# A nanobody against the helix and strand edge of BH0643

The target was the UPF0145 protein BH0643 from Halalkalibacterium halodurans: MMIVTTDRIDGYNVKAVKGYVKGSTVQTKHIGRDITAGLKGLVGGEIKGYSEMMDEARKLAIHRMAQDAEAKGANAVIGFRLQTSTVMANAAEIIAYGTAVEVEKE

The starting binder was a nanobody (VHH) of 120 residues: DVQLVESGGGLVQAGGSLRLSCAASGFTISTAFMYWGRQAPGKGREWVSGIYGSGGITAYASSVKGRFTISRDNAKNTLYLQMNNLKPEDTALYYCAKLEFEPGRIDDYWGQGTQVTVSS

Predicted complex (target, then binder):
């Protein structure tokens, strides 16, 4: 599945627009518990355990968006965006979204 | 080369259990994004369950939640699916898959699959 931030993919024509798609994950802010569980790898102000966890959360959100697109018969997502927001005091949401399209090579 | 070999399928009566295995080679399963999918006769592929990244986040389709458990054994580089309380609608070719994140795309690598048949 091609996933691009642009409204077009060079060398491809949009054959059909399938609608908007999204994928999300909710991460808890368990800093206190995570410090004792394995966040001891803090190096130079970067919390390594959090960096890896956030990278995996982004990938999961993107995969969920791709599944939504496949269910709609799309082979690409254009206008792809990632957003994060605080949904409650101890939780954040990562949202991947875009426009699901069917494309074909020019 | 990425290779995925599923096993443990078979014929089972409704209410029974099976454990599927997926032996992985060519990559380290402990940090990978892995999932089980299934394809029933005459239907499209359905995502069943995933285990994602080094944190081992798990997710399940609503149709299998509470009945199926995904797990992995990092020492054996093997993915598992424990299937309990099987129903006839669970009959399908079950395959494991690895997600590959590339610049501008996501690719899936699939095994050949293992057949699960649930009789009523």
């Amino acid at each position: 599945m091609m996933i691009v931030t642009t409204d077009r993919i060079d060398g491809y024509n949009v054959k059909a627009v399938k609608g908007y798609v999204k994928g999300s994950t909710v991460q808890t802010k368990h800093i206190g518990r995570d410090i004792t569980a394995g966040l001891k790898g803090l190096v130079g102000g970067e919390i390594k355990g959090y960096s890896e966890m956030m990278d995996e959360a982004r990938k999961l959100a993107i995969h969920r968006m791709a599944q939504d697109a496949e269910a709609k018969g799309a082979n690409a997502v254009i206008g792809f965006r990632l957003q994060t927001s605080t949904v409650m005091a101890n939780a954040a949401e990562i949202i991947a979204y875009g426009t699901a399209v069917e494309v074909e090579k020019e | 080369d990425v290779q995925l070999v599923e096993s443990g399928g078979g014929l089972v009566q409704a209410g029974g259990s099976l454990r599927l295995s997926c032996a992985a080679s060519g990559f380290t399963i402990s940090t990978a994004f892995m999932y089980w999918g299934r394809q029933a006769p005459g239907k499209g592929r359905e995502w069943v369950s995933g285990i994602y990244g080094s944190g081992g986040i798990t997710a399940y389709a609503s149709s299998v939640k509470g009945r199926f458990t995904i797990s992995r054994d990092n020492a054996k580089n093997t993915l598992y699916l424990q299937m309990n309380n099987l129903k006839p609608e669970d009959t399908a070719l079950y395959y494991c898959a690895k997600l590959e994140f590339e610049p501008g795309r996501i690719d899936d690598y699939w095994g050949q699959g293992t057949q699960v048949t649930v009789s009523s």

The site combined a target helix, exposed from E56 to E70, with the target's N-terminal strand, M1 to I3. In the starting design, all three binding loops of the nanobody (CDR1, CDR2 and CDR3) rested against the helix, largely through the aromatic residues F33, Y35, Y52 and F101. CDR3 also ran alongside the strand, held by backbone hydrogen bonds from G104 and I106.

Residues are numbered sequentially along each chain, without an antibody numbering scheme. All structures and binding effects described here were computed, and experiments might show something different.

## CDR3 at the strand edge

G104V, in CDR3, was predicted to weaken binding relative to the starting design. The glycine had formed a backbone hydrogen bond with target I3, whereas the valine variant could not be placed reliably on the target. A side chain branched so near the backbone may have hindered the loop's approach to the strand. The starting design remained the current lead.

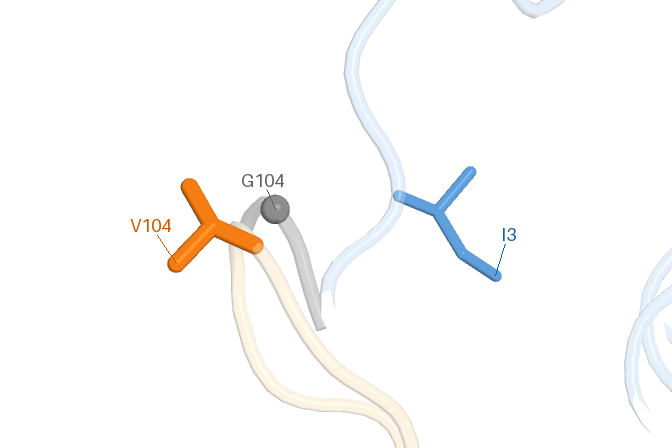
G104V is shown beside target I3, with the old side chain in gray, the new one in orange and the target in blue. Here and below, any dashes link polar atoms that lie close in one sampled model; the text goes by what most predictions agree on, which may be fewer bonds.

## CDR2 on the helix

I57L was predicted to be beneficial, and this design became the current lead. The isoleucine in CDR2 had only grazed target Q27 and L60, while leucine settled against target E56 and L60. Binder A59 and F101 gained contacts with target L60 and I62, respectively, although Y52 lost its packing against target H63 and S54 lost a hydrogen bond to target E56. Moving the branch farther from the backbone probably fitted the same nonpolar volume better to the helix.

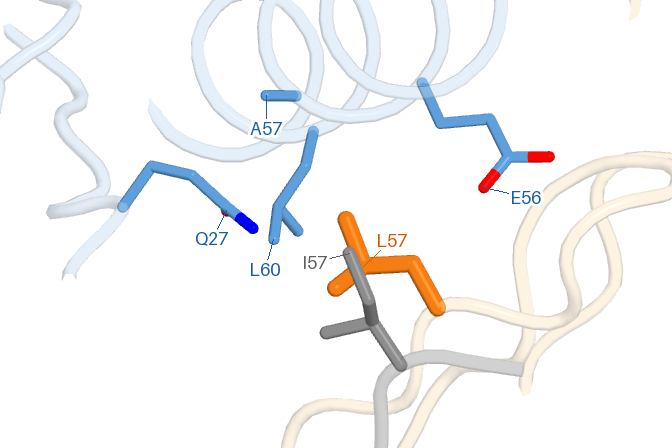
I57L is shown with target Q27, E56, A57 and L60.

## CDR3 across helix and strand

The CDR3 pair L99V+E102R was predicted to strengthen binding, and both edits joined I57L in the current lead. Valine kept the contact that leucine had made with target H63, and position 102 had no lasting target contact with either charge. Elsewhere, binder F33 reached target L60, Y52 exchanged a hydrogen bond for packing at target H63, and S54 regained its bond to target E56 as G55 and L57 lost contacts there. The smaller valine may have let the loops reseat, but neither edit was tested alone.

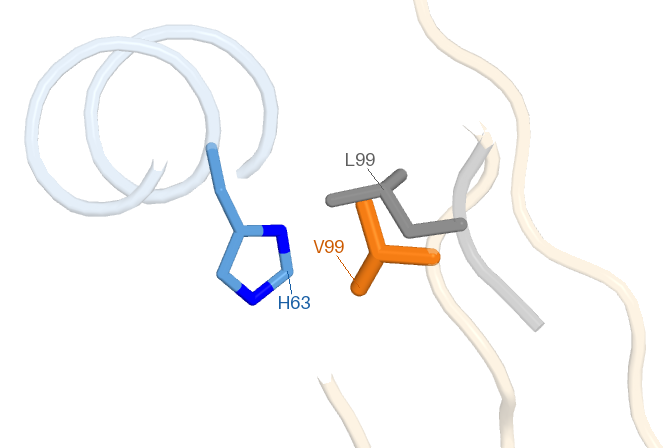
L99V is shown next to target H63.

R105K+I106L was predicted to be strongly deleterious and was not kept. Arginine had lain against target M2, while lysine only brushed the strand. Leucine preserved the backbone bond to target M1, but its packing shifted from target M1, I3, H63 and A66 to I3, I62 and H63. Although both edits conserved chemical character, either change of shape could have loosened the loop's fit.

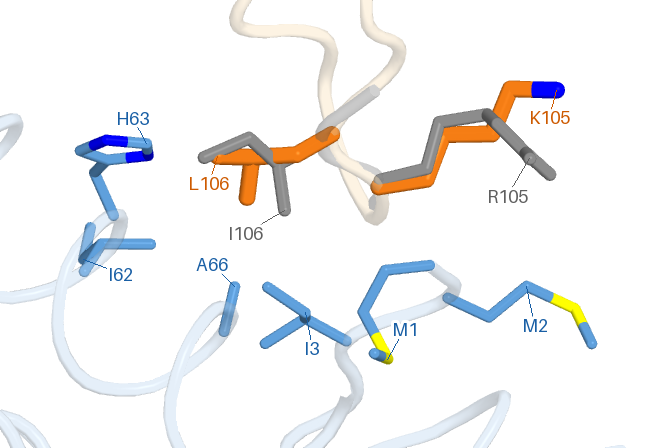
R105K+I106L is shown among target M1, M2, I3, I62, H63 and A66.

The design carrying V99M was predicted to bind far more weakly than the current lead. Valine had sat against target H63, and with methionine no dependable arrangement of the complex emerged. The longer side chain may have been hard to accommodate beside the histidine, and V99 was retained.

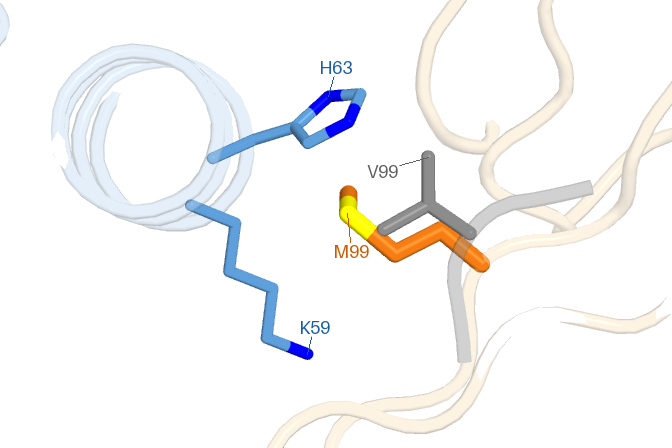
V99M is shown with target K59 and H63.

D107W was predicted to be neutral, leaving the current lead unchanged. The aspartate had accepted a hydrogen bond from the backbone of target M1, and tryptophan found no steady partner. At target H63, binder D108 gained a hydrogen bond while Y52 and F101 lost their packing. The aspartate's bond thus seemed dispensable or replaceable, and the large ring brought no evident benefit.

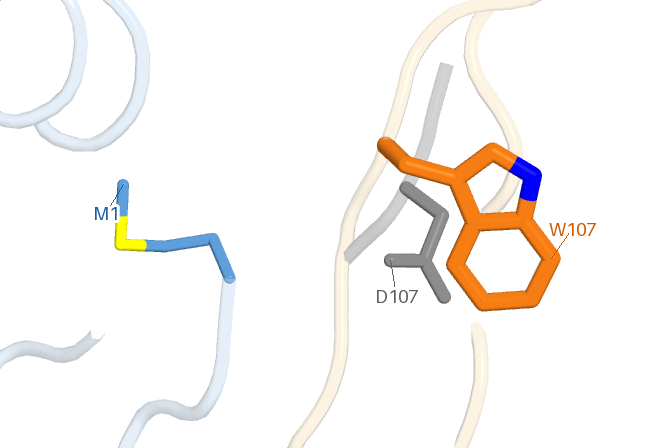
D107W is shown beside target M1.

G104S was predicted to be harmless, though it was not carried forward. Serine maintained the backbone bond to target I3. Binder D108 gained a hydrogen bond to target H63, while Y52 lost contact with that residue and I106 lost its packing against target M1 and A66. Set beside G104V, this suggested room for a small side chain but not a bulkier, branched one.

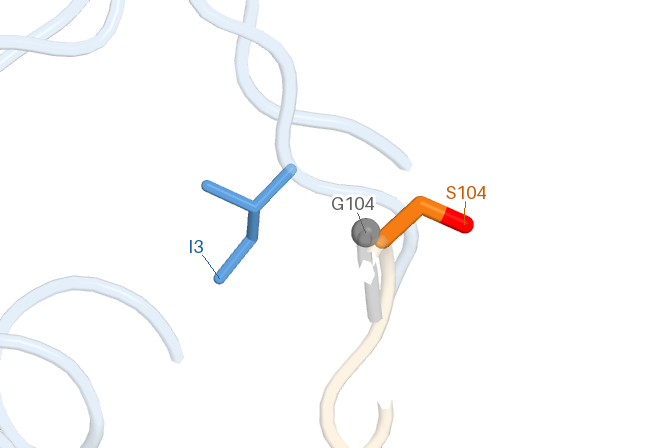
G104S is shown next to target I3.

With I106F, binding was predicted to weaken sharply, and the current lead stood. Isoleucine had bridged strand and helix, touching target M1, I3, H63 and A66, but the phenylalanine variant had no well-defined position on the target. A rigid aromatic ring was probably too large for that junction.

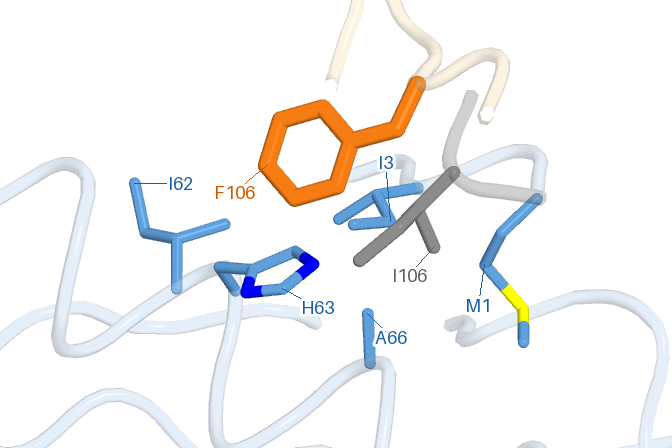
I106F is shown among target M1, I3, I62, H63 and A66.

## Aromatic residues facing the helix

F101E, in CDR3, was predicted to be very harmful and was set aside. Phenylalanine had covered target K59 and H63. Glutamate kept the K59 contact and formed a salt bridge with target R58, and binder R45 formed another with target E70. However, neither position 101 nor binder Y52 now lay against target H63. Surface ion pairs compete with water, and these apparently could not repay the lost aromatic packing.

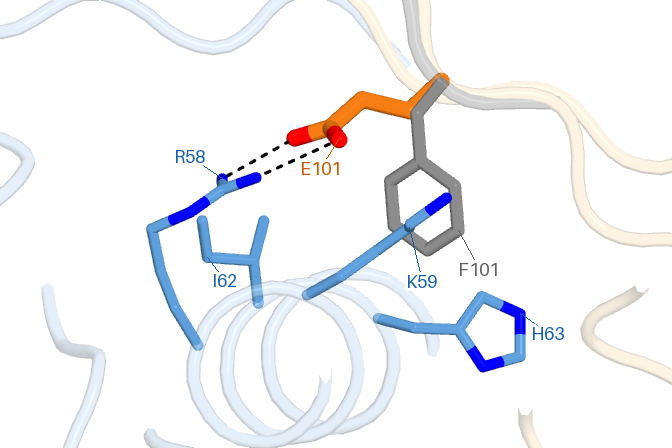
F101E is shown with target R58, K59, I62 and H63.

In CDR1, F33A was predicted to be neutral, and the current lead kept F33. The ring had touched target E56, K59 and L60, whereas alanine made no persistent contact. Among other shifts, binder Y52 gained packing against target K59 and a hydrogen bond to target H63, and binder R45 paired with target E70. Such rearrangement may have offset the loss, so a broad footprint did not make this residue essential.

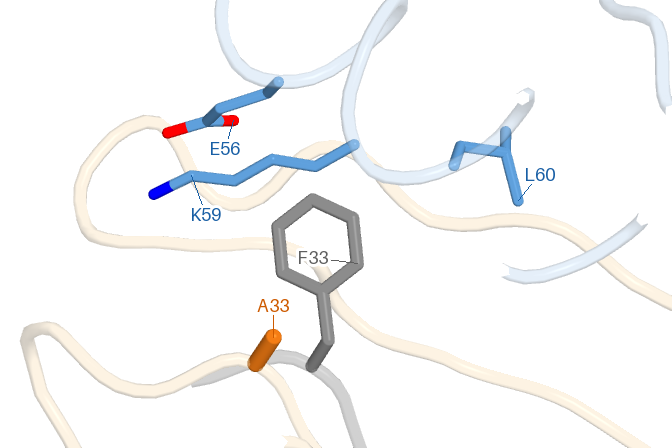
F33A is shown against target E56, K59 and L60.

Y52Q+F101A was predicted to weaken binding greatly and was not adopted. Y52 in CDR2 had rested on target L60 and H63, and F101 on target K59 and H63. Without both rings, the binder could not be positioned with confidence. Loss of nonpolar cover over the helix was a plausible cause, although the share of each edit was unknown.

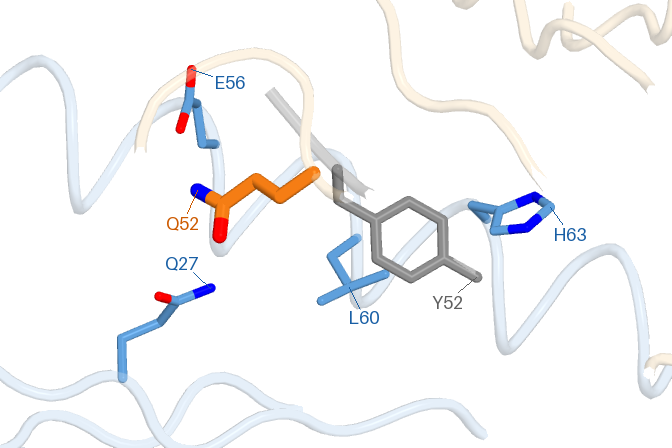
Y52Q is shown laid onto the earlier design's pose, with target Q27, E56, L60 and H63.

F101H was predicted to be deleterious, so phenylalanine stayed. Histidine still lay against target K59 and added a hydrogen bond to its backbone, but it gave up the contact with target H63, as did binder Y52. The penalty was milder than with glutamate, perhaps because a smaller, more polar ring could partly stand in for phenylalanine.

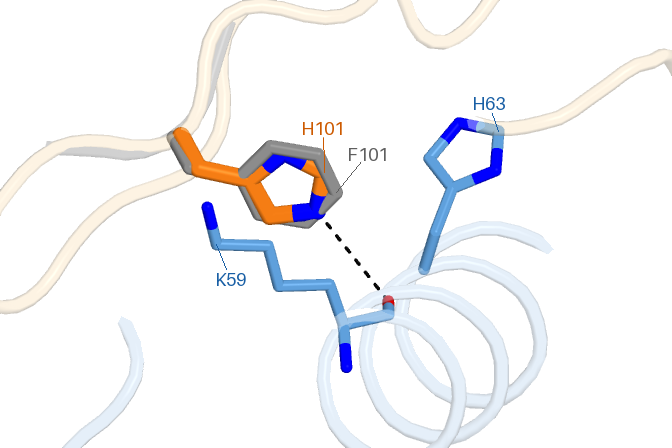
F101H is shown beside target K59 and H63.

## CDR3 around target H63

I106V was predicted to be helpful and was carried into the current lead. Valine retained the backbone bond to target M1 and the packing against target I3, while giving up isoleucine's packing against target M1, H63 and A66. Binder D108 now both touched and hydrogen-bonded to target H63, and Y52 lost its contact there. The shorter side chain may have eased the fit between strand and helix. The D108 bond alone was an unlikely explanation, since it had also appeared in designs that did not improve.

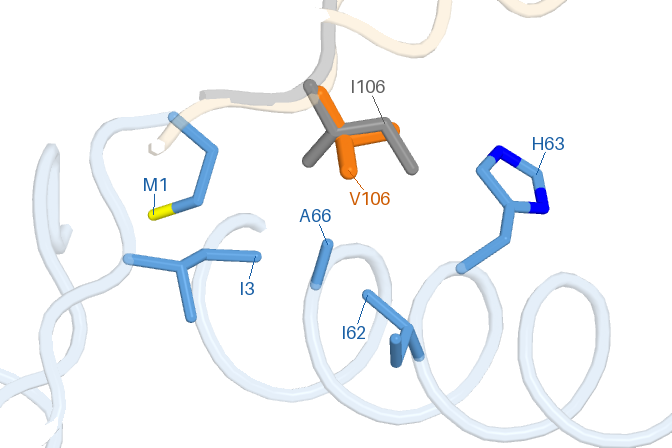
I106V is shown among target M1, I3, I62, H63 and A66.

A large loss of binding was predicted for F101M, which was not kept. Methionine reached target K59 and H63, as phenylalanine had, and added target I62, while binder D108 ceased to pack against target H63. These contacts did not explain the size of the loss. Together with the other edits here, the result suggested that a flat, rigid ring mattered beyond hydrophobicity alone.

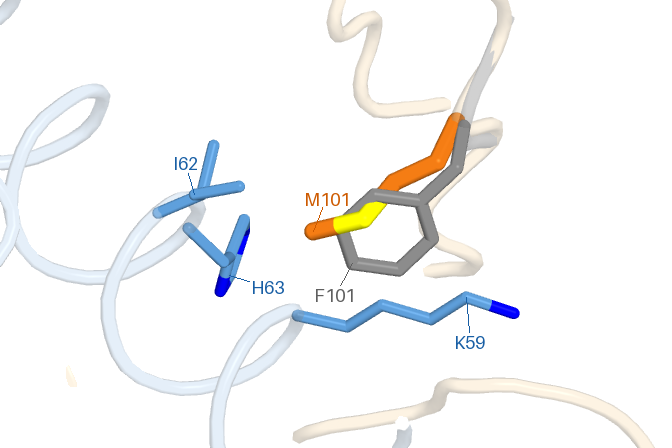
F101M is shown with target K59, I62 and H63.

## CDR2 from target E56 to R64

G53P+A59V was predicted to be harmful, and the current lead was unchanged. Proline, like glycine, only skimmed target E56. Valine kept alanine's marginal contact with target R64 and added a similarly faint one with target L60, while binder Y52 gained packing against target E56. The contacts offered no clear cause. Proline may have restricted the loop's backbone, but its effect could not be separated from that of valine.

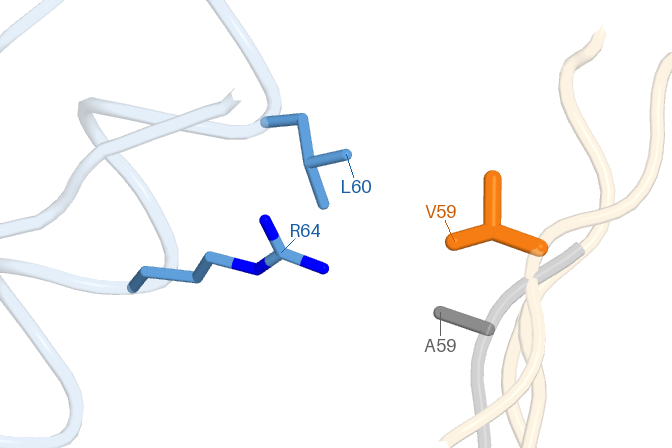
A59V is shown beside target L60 and R64.

## The middle and base of CDR3

G104S, now made alongside V106, was again predicted to be neutral, and glycine was retained. The backbone bond to target I3 persisted, with no contact changes elsewhere. Because that bond uses main-chain atoms, a small side chain could apparently be added without disturbing it.

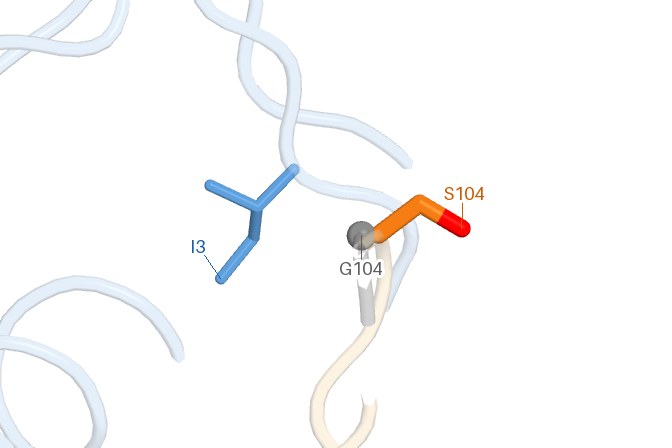
G104S is shown with target I3.

V99M in the V106 background was predicted to be highly deleterious and was not retained. This time methionine could be placed, touching target H63 as valine had, but binder F33 lost its packing against target L60, and D108 against target H63. The longer side chain may have preserved its own contact at the expense of those around it.

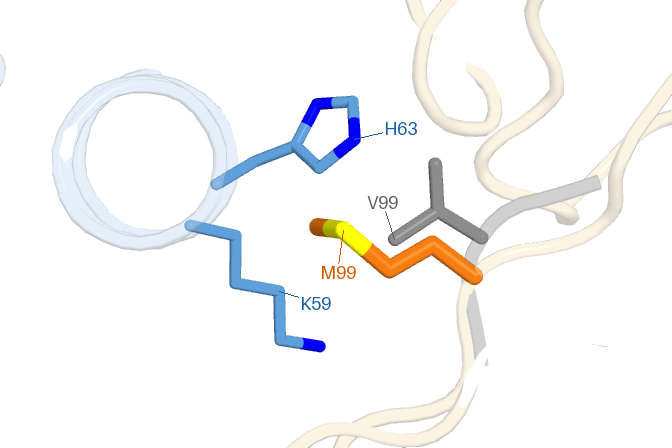
V99M is shown next to target K59 and H63.

## The interface as a whole

The best design of the series carried I57L+L99V+E102R+I106V. It was predicted to bind far better than the starting design, with moderate confidence in the modelled interface.

Its sequence was: DVQLVESGGGLVQAGGSLRLSCAASGFTISTAFMYWGRQAPGKGREWVSGIYGSGGLTAYASSVKGRFTISRDNAKNTLYLQMNNLKPEDTALYYCAKVEFRPGRVDDYWGQGTQVTVSS

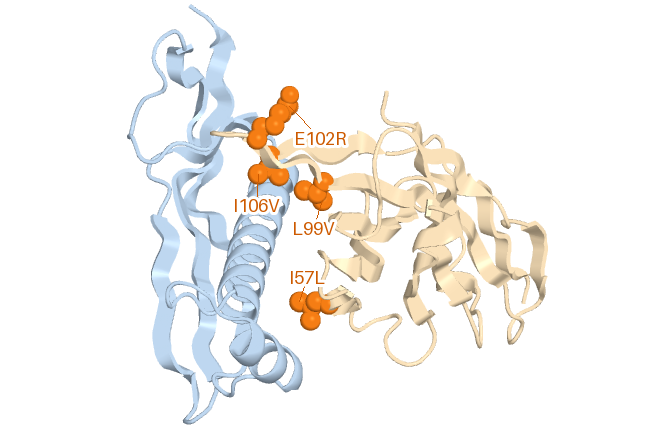
The whole final complex is shown with the target in pale blue, the binder in pale orange and the side chains that differ from the start as orange spheres.

Along the target's strand, the predictions favored a closely fitting CDR3, with backbone bonds from binder positions 104 and 106 to target I3 and M1. Position 104 accepted glycine or serine but not valine. At 106, valine was preferred to isoleucine, and phenylalanine was strongly disfavored. Binder R105, against target M2, was safest kept, although it was only changed together with position 106.

On the helix, the predictions favored phenylalanine at binder position 101 over target K59 and H63, and leucine at 57 near target L60. At 99, beside target H63, compact valine was much preferred to methionine. Binder Y35, Y52, S54 and D108 supplied further helix contacts whose individual value was untested, while F33 and D107 each tolerated a drastic replacement. The changes to avoid were extra bulk or length where CDR3 lay close to the target, and exchanging the ring of F101 for a charged, polar or flexible side chain, even one that made new contacts.